# Redesigning a Three-Helix Binder for a Bacterial Glutathione S-Transferase

## The target and its site

The target is a bacterial glutathione S-transferase, possibly one domain of it. Enzymes of this family attach glutathione to reactive compounds.

Target sequence: MFESGAILIYLAEKTGKLLPHEAGDRARVIEWLMFQMASVGPMFGQLGHFRNAAPEKVPYAISRYEKEAQRLLGVLEHQLTDKTYIAITYSIADIATYPWVAVTTSSYMGQSLAQFPNVQRWIATMESRPAVQTGMAILTPKYNSDYGVLA

The binder is a 68-residue miniprotein with three helices.

Starting binder sequence: DDDYDRFEYFLALILKVIINEVPESDDPFFRRLRSALSSDGGPSKEDLRRFIKSFRKFDIPFFFFFFT

The predicted pose of the binder on its target:
């Protein structure tokens, strides 16, 4: 997990893409990358663990992490008001965040998007990108035993 | 163990997306990453672990900043 943020920053700097050069915009992208790394990944990961991997059901833990997942989706919803991407421009913040949102709102983890039309629009935008389609397909044959994760 | 499998899964997805969104680079780390992710079925868990280990060695000061 931690390595993904560092690798994304490194690759964006080496290629000059997906991380703005302007200091203010750069700071906004890095802020939202840190939001993924500190909140979205860990909390959606905990929800997935207690919902689908824990050796026994712990209803309080499932409920607690479902509430947190909905809160984090609400933070994204607000940020995406009148924005195509999380930090205005398509960036490493979107790339780091999208797989976690897609899995969490799939049938595998069952988090509803009914209250989050901006997140729904952002998902559709992300899924229209060939690179996202290719990336999401990379492990489907190999890991498709978790079909709910991608469907 | 199950949590590690999910981490590696998301890591592979994230890394595959970015290498398809950015232009080619002659940077040695980028070339190793593209090679590790070139298979249509994606990299093995061992390949991803080996790749991450090489990144930590390659950029220790940068890596240290993010993990302390």
């Amino acid at each position: 997990m931690f390595e993904s943020g560092a690798i994304l920053i490194y690759l964006a700097e080496k290629t000059g893409k997906l991380l703005p050069h302007e200091a203010g915009d750069r700071a906004r992208v890095i802020e939202w990358l840190m939001f993924q790394m500190a909140s979205v990944g860990p909390m959606f990961g905990q929800l997935g663990h207690f919902r689908n991997a824990a050796p026994e059901k712990v209803p309080y833990a499932i409920s607690r992490y479902e509430k947190e997942a909905q809160r984090l989706l609400g933070v994204l919803e607000h940020q995406l008001t009148d924005k195509t991407y999380i930090a205005i421009t398509y960036s490493i913040a979107d790339i780091a965040t999208y797989p976690w949102v897609a899995v969490t709102t799939s049938s595998y983890m069952g988090q509803s998007l009914a209250q989050f039309p901006n997140v729904q629009r952002w998902i559709a935008t992300m899924e229209s990108r060939p690179a996202v389609q290719t990336g999401m397909a990379i492990l489907t044959p190999k890991y498709n035993s978790d079909y709910g994760v991608l469907a | 163990d199950d949590d590690y499998d999910r981490f590696e899964y998301f890591l592979a997805l994230i890394l595959k997306v970015i290498i398809n969104e950015v232009p080619e680079s002659d940077d040695p780390f980028f070339r190793r990453l593209r090679s590790a992710l070139s298979s249509d079925g994606g990299p093995s868990k061992e390949d991803l672990r080996r790749f991450i280990k090489s990144f930590r060695k390659f950029d220790i000061p940068f890596f240290f900043f993010f993990f302390t």

In the starting model, binder helix 1 lay along a largely hydrophobic surface that included the target's Leu8, Ile95, Pro99, Trp100, Val132 and Met136. Charged and polar target residues, among them Lys14, Lys17, Arg129 and Tyr143, bordered it.

Structures and outcomes alike are computed: a structure prediction model's view of the interface, not a laboratory assay, decided how each mutant was judged. Each mutant was built from the best design so far and replaced it only if predicted to bind better; otherwise its mutations were dropped.

## The end of helix 1 and the loop beyond

The first mutant carried E21Q, near the end of binder helix 1. Glu21 formed a salt bridge with the target's Arg129, hydrogen-bonded to its Tyr90 and packed against Tyr90 and Ala131. E21Q was predicted to destabilize the complex with the target, by a wide margin. The model gave no reliable placement for Gln21. A likely reason is the lost negative charge, since neutral glutamine cannot form a salt bridge with Arg129.

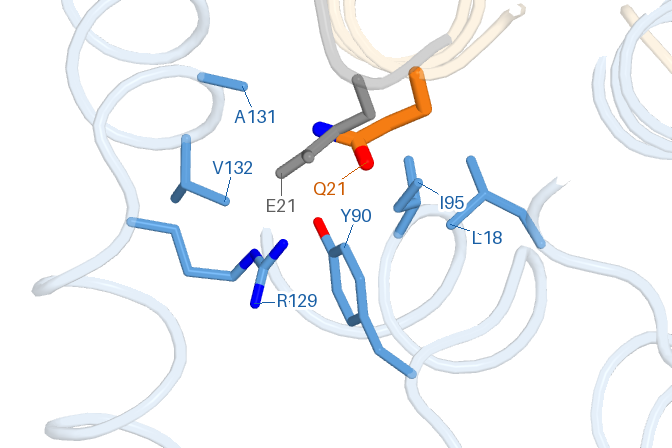
Close-up of E21Q laid onto the earlier design's pose, with the old side chain gray, the new one orange and target residues including Tyr90, Arg129 and Ala131 blue. The close-ups each come from a single predicted structure, whose polar contacts are dashed; the text follows the consensus of the predictions, so the two can differ.

The second mutant paired P23D, in the loop after helix 1, with F58Y on helix 3. Binder Pro23 packed on the target's Thr15 and Lys17, and Phe58 on its Tyr10. As a result of P23D and F58Y together, much predicted affinity toward the target was lost. Neither new side chain could be placed with confidence, and the contacts do not explain the loss: an acid near Lys17 might have been expected to help.

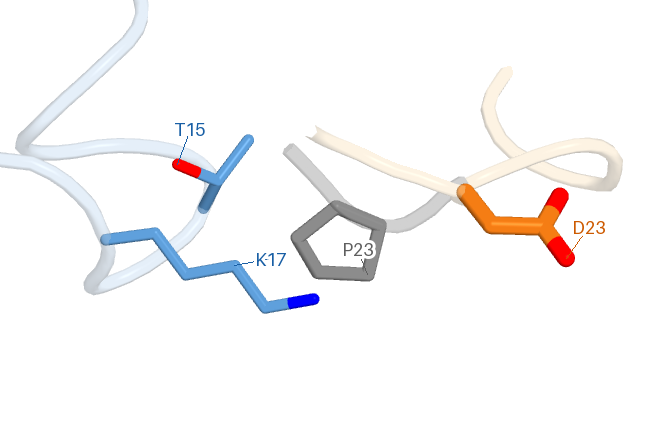
Close-up of P23D, with target residues Thr15 and Lys17.

## The aromatic patch and the outlying loops

The next mutant combined D3Q and F10L, both on binder helix 1. Asp3 only grazed the target's His49, whereas Phe10 packed on Pro99, Trp100 and Val103. For the D3Q and F10L variant, the predicted strength of binding shrank greatly. The new contacts were unresolved. Leucine's lack of an aromatic ring to set against Trp100 may have contributed, but the pair was not separated.

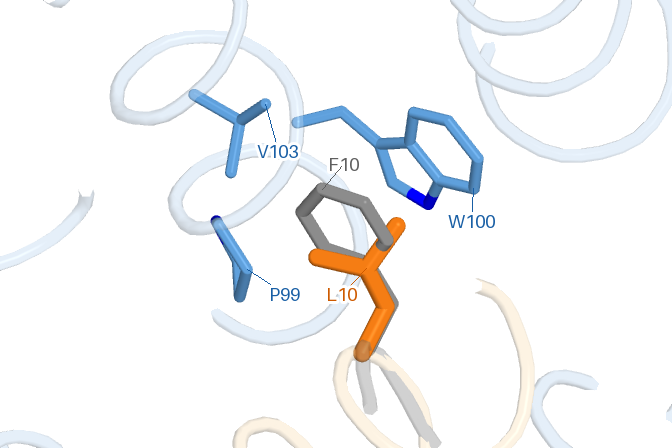
Close-up of F10L, with target residues Pro99, Trp100 and Val103.

D40V then changed a binder loop residue at the edge of the interface, where Asp40 came only marginally near the target's Ile138. The computed verdict on D40V was destabilizing for binding. No dependable position emerged for Val40, and so slight an original contact does not account for the result.

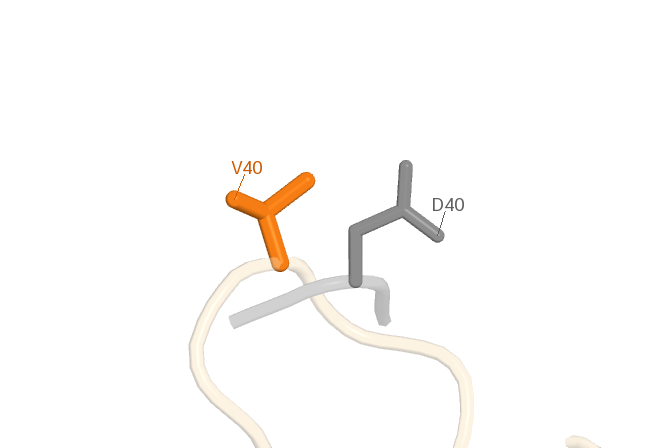
Close-up of D40V, with no target residue close enough to be drawn.

F10L reappeared alongside F7I. Binder Phe7 packed on the target's Met1, one helical turn from Phe10 and its contacts with Pro99, Trp100 and Val103. Predicted affinity for the target after F7I and F10L was reduced. The model left both replacements uncertain. Both exchanges removed an aromatic ring, a plausible shared cause, though their separate effects are unknown.

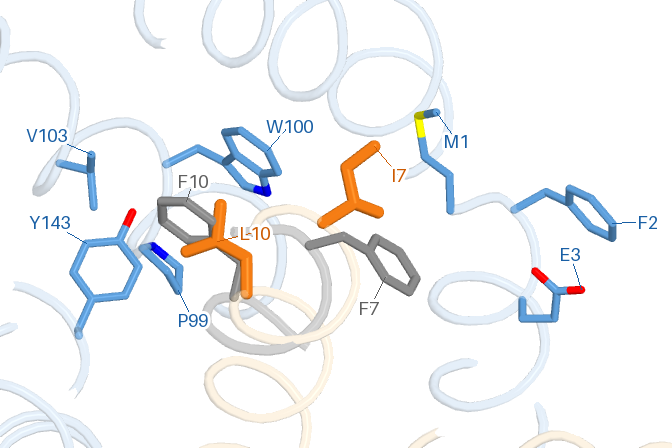
Close-up of F7I and F10L, with target residues including Met1, Pro99, Trp100 and Val103.

Another mutant joined D2V, at the start of helix 1, to D27W, in the loop before helix 2. Asp2 had no lasting contact with the target. Asp27 hydrogen-bonded to the target's Tyr10 and packed on Tyr10 and Lys14. The D2V and D27W mutant was, by prediction, a large regression from the best design so far. Neither new residue had a trustworthy pose. Replacing an acid beside Lys14 with a neutral ring may have cost a favorable charge interaction.

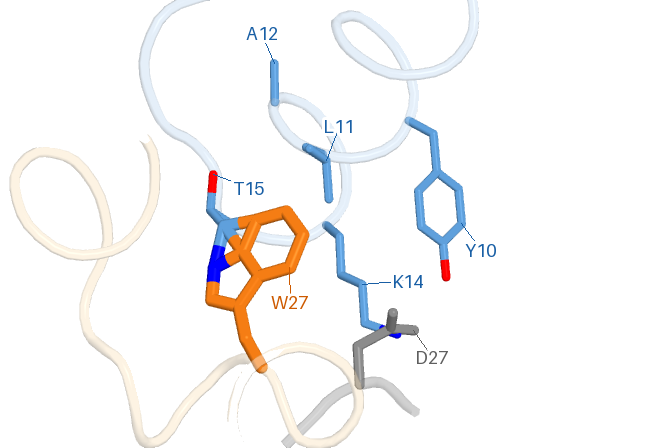
Close-up of D27W, with target residues including Tyr10, Lys14 and Thr15.

## Along the face of helix 1

The following mutant carried D3Y and L11I. Binder Asp3 lay at the fringe near the target's His49, while Leu11 packed on Ser4. D3Y and L11I together were predicted to destabilize the complex strongly. Their new contacts could not be read reliably, and the modest original ones do not explain so large an effect.

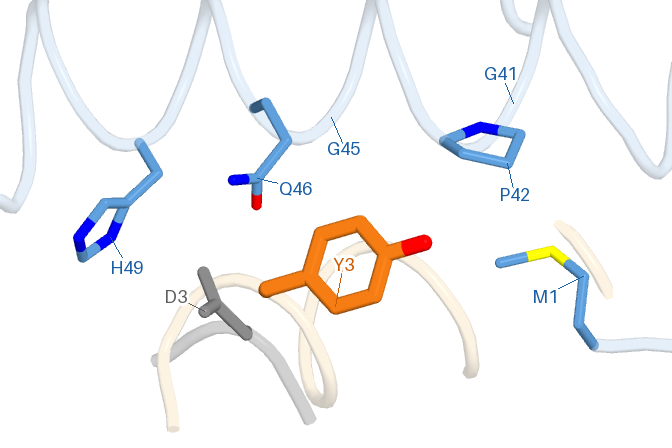
Close-up of D3Y, with target residues including Met1, Gly45, Gln46 and His49.

Y9I was next tried with F10L. Binder Tyr9 packed on the target's Leu139, Tyr143 and Val149; its neighbor Phe10 held the patch formed by Pro99, Trp100 and Val103. As a result of Y9I and F10L, predicted affinity toward the target was lost. The model did not settle either side chain. Loss of two adjacent aromatic rings is a reasonable explanation, but the mutant cannot divide the blame.

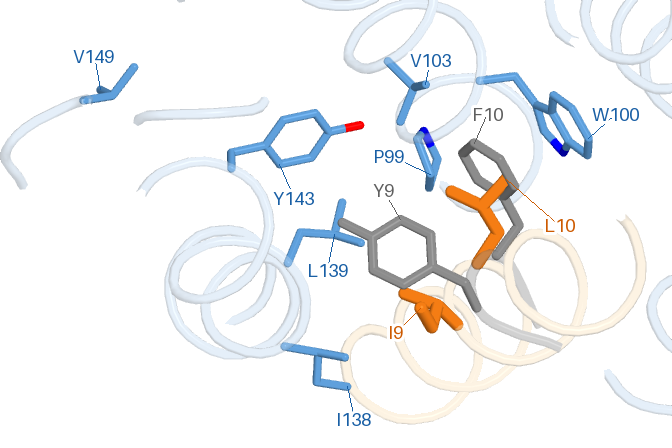
Close-up of Y9I and F10L, with target residues including Trp100, Val103, Leu139 and Tyr143.

V17R and F67K put positive charges on helices 1 and 3. Binder Val17 packed on the target's Ile95 and Val132, while Phe67 made no lasting contact. For the V17R and F67K variant, the predicted strength of binding shrank sharply. No clear arrangement was available for either new residue. Arg17 probably suited the hydrophobic surroundings poorly, although F67K may also have mattered.

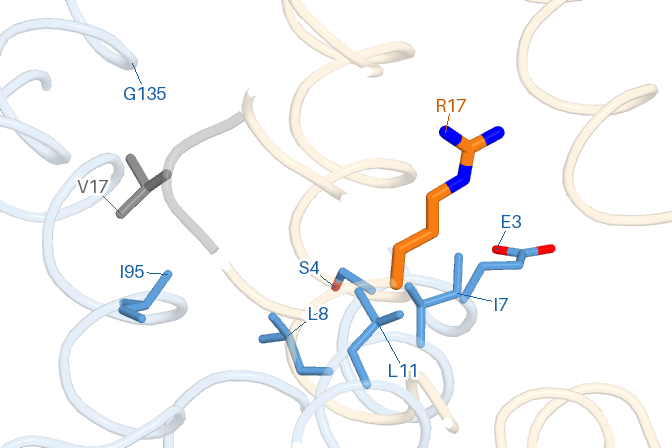
Close-up of V17R laid onto the earlier design's pose, with target residues including Leu8, Leu11, Ile95 and Gly135.

## The loop facing Tyr10 and Lys14

D2N and P23E came together next. Binder Asp2 still had no stable partner on the target, and Pro23 packed on Thr15 and Lys17. The predicted verdict on D2N with P23E was destabilizing for binding. Both new side chains remained unresolved. As with P23D, the possible attraction between an acid and Lys17 did not bring a predicted gain, and the contacts offer no firm reason.

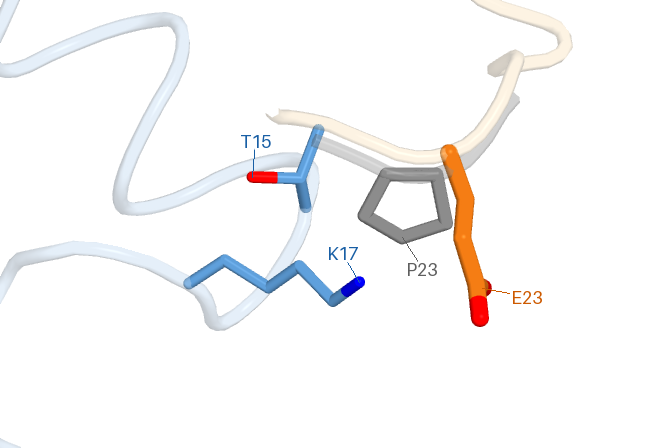
Close-up of P23E, with target residues Thr15 and Lys17.

D27M tested the other loop position alone. Binder Asp27 still hydrogen-bonded to the target's Tyr10 and packed on Tyr10 and Lys14. Predicted affinity for the target after D27M was greatly reduced. Met27 had no well-defined placement. Methionine has no charge to offer Lys14, which probably contributed to the loss.

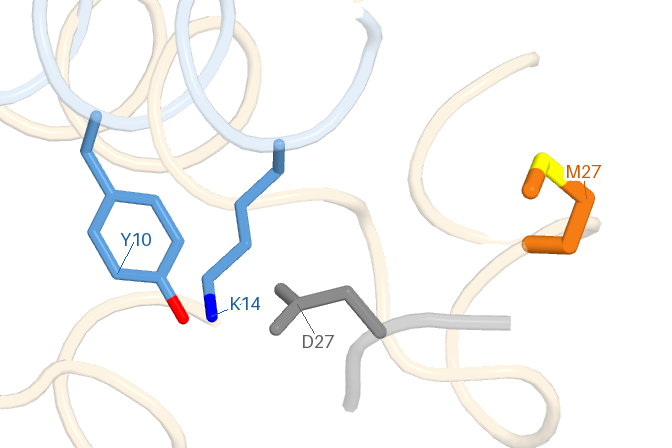
Close-up of D27M laid onto the earlier design's pose, with target residues Tyr10 and Lys14.

## The start of helix 1

R6Q and I18V changed two helix 1 positions. Binder Arg6 hydrogen-bonded to the target's Tyr108, and Ile18 packed on Leu8, Leu11 and Leu18. The R6Q and I18V mutant was a predicted improvement on the best design so far, and both mutations were kept. The Gln6 side chain hydrogen-bonded to Gly45's backbone and to Tyr143, and packed on Trp100, Tyr143 and Tyr147; residue 6 also used its own backbone to hydrogen-bond to Tyr147. Val18 exchanged Leu8 for Ile95. Glutamine's neutral, polar side chain may suit this mixed region, but the effects of the two mutations were not isolated.

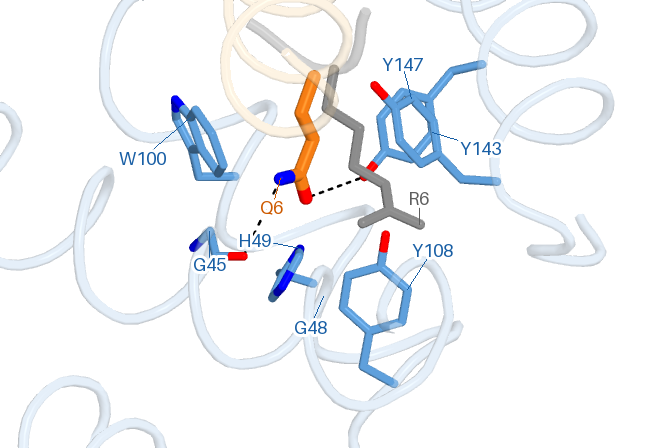
Close-up of R6Q, with target residues including Gly45, Trp100, Tyr108, Tyr143 and Tyr147.

The next mutant added F7L and Y9W to that design. Binder Phe7 lightly touched the target's Met1. Tyr9 now packed on Lys142, Tyr143, Asp146 and Tyr147, with a hydrogen bond to Asp146. F7L and Y9W together were predicted to destabilize the complex. Leu7 reached Met1 and Trp100, while Trp9 packed on Leu139 and Tyr143. The missing hydrogen bond to Asp146 may have outweighed these contacts.

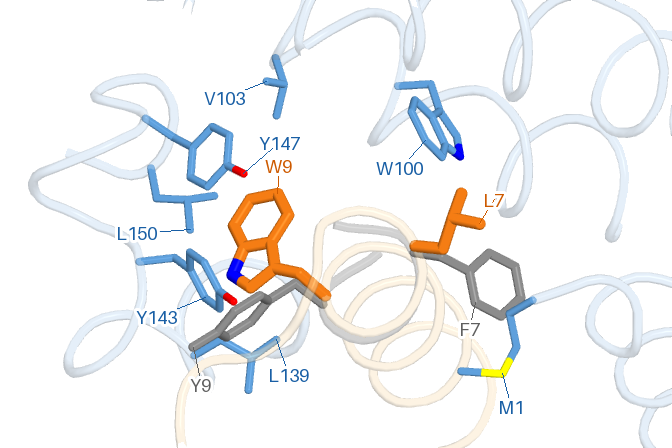
Close-up of F7L and Y9W, with target residues including Met1, Trp100, Leu139, Tyr143 and Tyr147.

F7A and V17I were then combined. Binder Phe7 again brushed the target's Met1, and Val17 packed on Ile95, Ala131 and Val132. As a result of F7A and V17I, predicted affinity toward the target was gained, so both mutations were carried forward. Ala7 packed on Met1, and Ile17 retained Ile95 and Val132. Tyr9 gained a hydrogen bond to Asn144, although Gln6 lost its contacts with Tyr147 and its hydrogen bond to Tyr143. Isoleucine's extra bulk may have suited the hydrophobic surface, but F7A could equally have contributed.

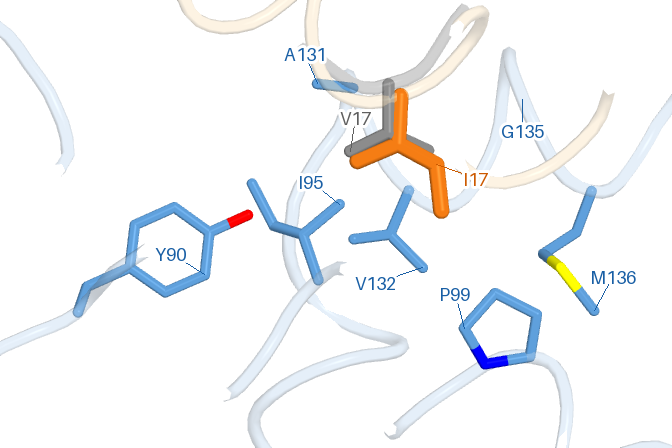
Close-up of V17I, with target residues including Ile95, Ala131, Val132 and Met136.

## Helix 3 and the Lys14 contact

F55M was a single mutation on binder helix 3. Phe55 packed on the target's Ala6, Ile7 and Tyr10. For the F55M variant, the predicted strength of binding shrank. Met55 kept only Ile7, and contacts made by binder residues 6, 8 and 9 also thinned. Loss of the aromatic ring that had packed on Tyr10 is a likely factor.

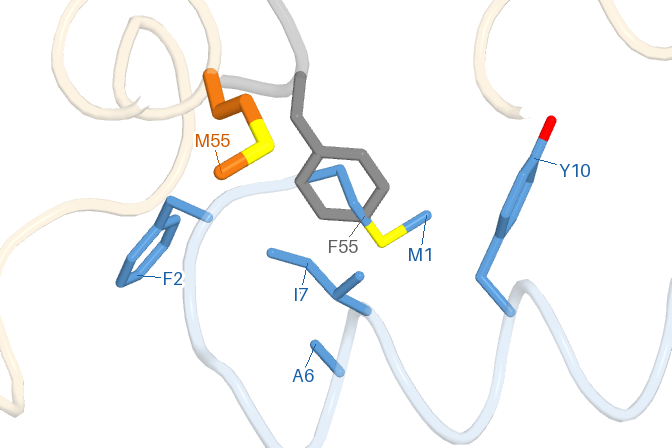
Close-up of F55M, with target residues including Ala6, Ile7 and Tyr10.

D27E returned to the loop, changing the length of an acidic side chain. In the best design so far, binder Asp27 formed a salt bridge with the target's Lys14 and a hydrogen bond to Tyr10, packing on both. The predicted verdict on D27E was stabilizing for binding, and it was retained. Glu27 preserved the salt bridge but gave up the Tyr10 contacts. Elsewhere, Val18 gained Leu8, Val22 gained Leu11 and Phe30 gained Lys14. Together with D27W and D27M, this suggests that negative charge matters here.

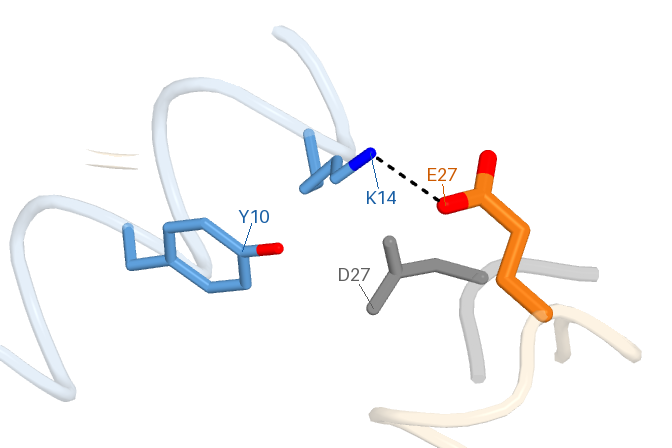
Close-up of D27E, with target residues Tyr10 and Lys14.

## The middle of helix 1 and its neighbors

L11Y enlarged a helix 1 side chain. Binder Leu11 packed on the target's Ser4. Predicted affinity for the target after L11Y was reduced. Tyr11 touched Met1, Ser4 and Ile7, while Ala7 lost Met1. More contacts at one position did not yield a better prediction, and the contacts alone do not explain why.

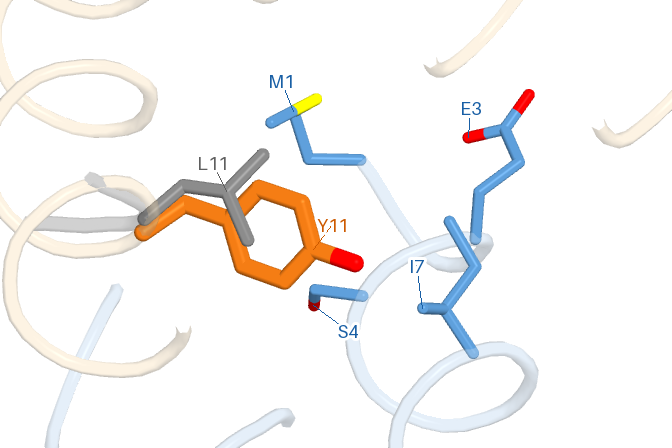
Close-up of L11Y, with target residues Met1, Glu3, Ser4 and Ile7.

I14M on helix 1 was paired with F58I on helix 3. Binder Ile14 packed on the target's Leu8, Ala96 and Pro99; Phe58 no longer had a lasting contact. The I14M and F58I mutant was a predicted regression from the best design so far. Met14 reached Ile95 but lost Pro99, while Ile58 packed on Tyr10. Methionine's greater flexibility may have made it a poorer fit, though the pair remained unseparated.

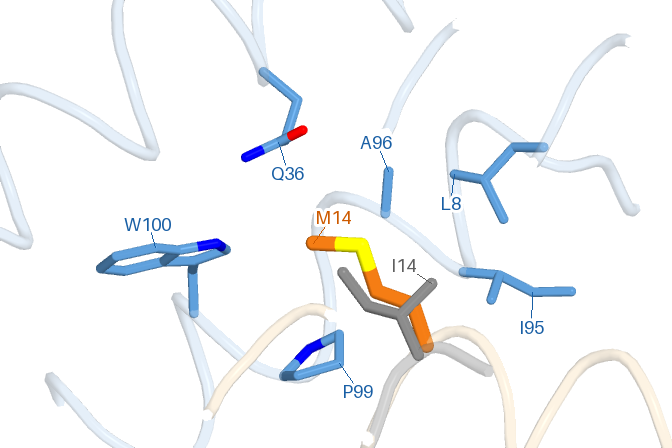
Close-up of I14M, with target residues including Leu8, Ile95, Ala96 and Pro99.

K16R and R56K exchanged one positively charged residue for another on helices 1 and 3. Binder Lys16 packed on the target's Gly135 and Ile138, while Arg56 formed a salt bridge with Glu3. K16R and R56K were predicted to leave the complex essentially unchanged, so the best design stayed as it was. The Arg16 side chain hydrogen-bonded to the backbone of Thr134 and Gly135, and Lys56 kept the salt bridge with Glu3. Conserved charge at both sites probably accounts for the near balance.

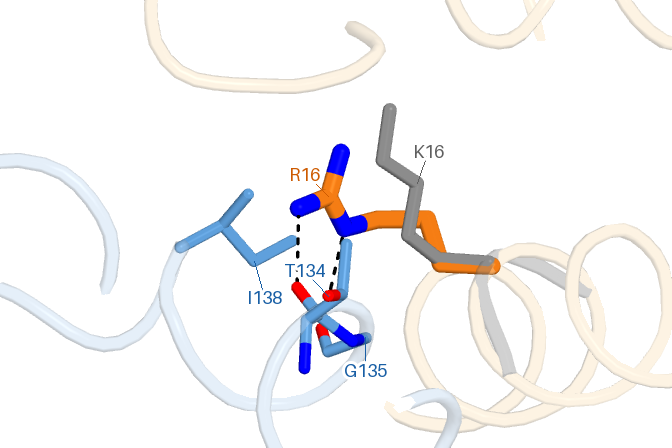
Close-up of K16R, with target residues Thr134, Gly135 and Ile138.

## The resulting design

The best design overall carried R6Q, F7A, V17I, I18V and D27E. It was predicted to bind far better than the starting design, with a confidently modelled interface.

Final binder sequence: DDDYDQAEYFLALILKIVINEVPESDEPFFRRLRSALSSDGGPSKEDLRRFIKSFRKFDIPFFFFFFT

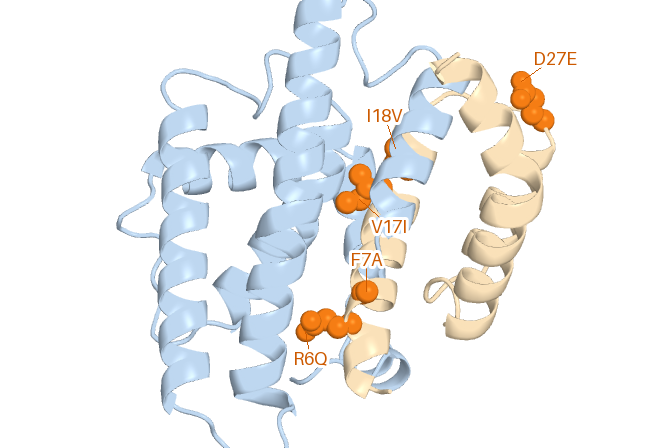
The whole final complex, with the target pale blue, the binder pale orange and the side chains that differ from the start shown as orange spheres.

## What this target wants from a binder

The predictions favor a helix 1 with a hydrophobic face. Binder positions 10, 13, 14, 17 and 18 carry much of it, meeting target residues such as Leu8, Ile95, Pro99, Trp100 and Val132. Phenylalanine at 10 is the safer choice, since every mutant with F10L was predicted to be worse, always with a partner mutation. Isoleucine at 17 and valine at 18 belong to the best design, and arginine at 17 is best avoided; these lessons also come from paired mutations. Isoleucine at 14 and leucine at 11 are reasonable to keep.

Around this face, charge and polarity need matching. Glutamate at 21 suits Arg129 and Tyr90, and its neutral amide counterpart was strongly disfavored. An acid at 27 suits Lys14: glutamate was preferred to aspartate, while methionine alone, and tryptophan in a pair, fared far worse. An acid is not useful beside every lysine, however, as both mutants with acids at 23 were disfavored despite nearby Lys17. Glutamine at 6 and tyrosine at 9 fit the polar, aromatic region around Gly45, Tyr143 and Asn144, with the share owed to glutamine still uncertain.

On helix 3, phenylalanine at 55 should stay against Ala6, Ile7 and Tyr10. Positive charge at 56 suits Glu3, and either lysine or arginine appears acceptable there and at 16. Finally, additional contacts are not enough by themselves: tyrosine at 11 made more of them and was still predicted to weaken binding.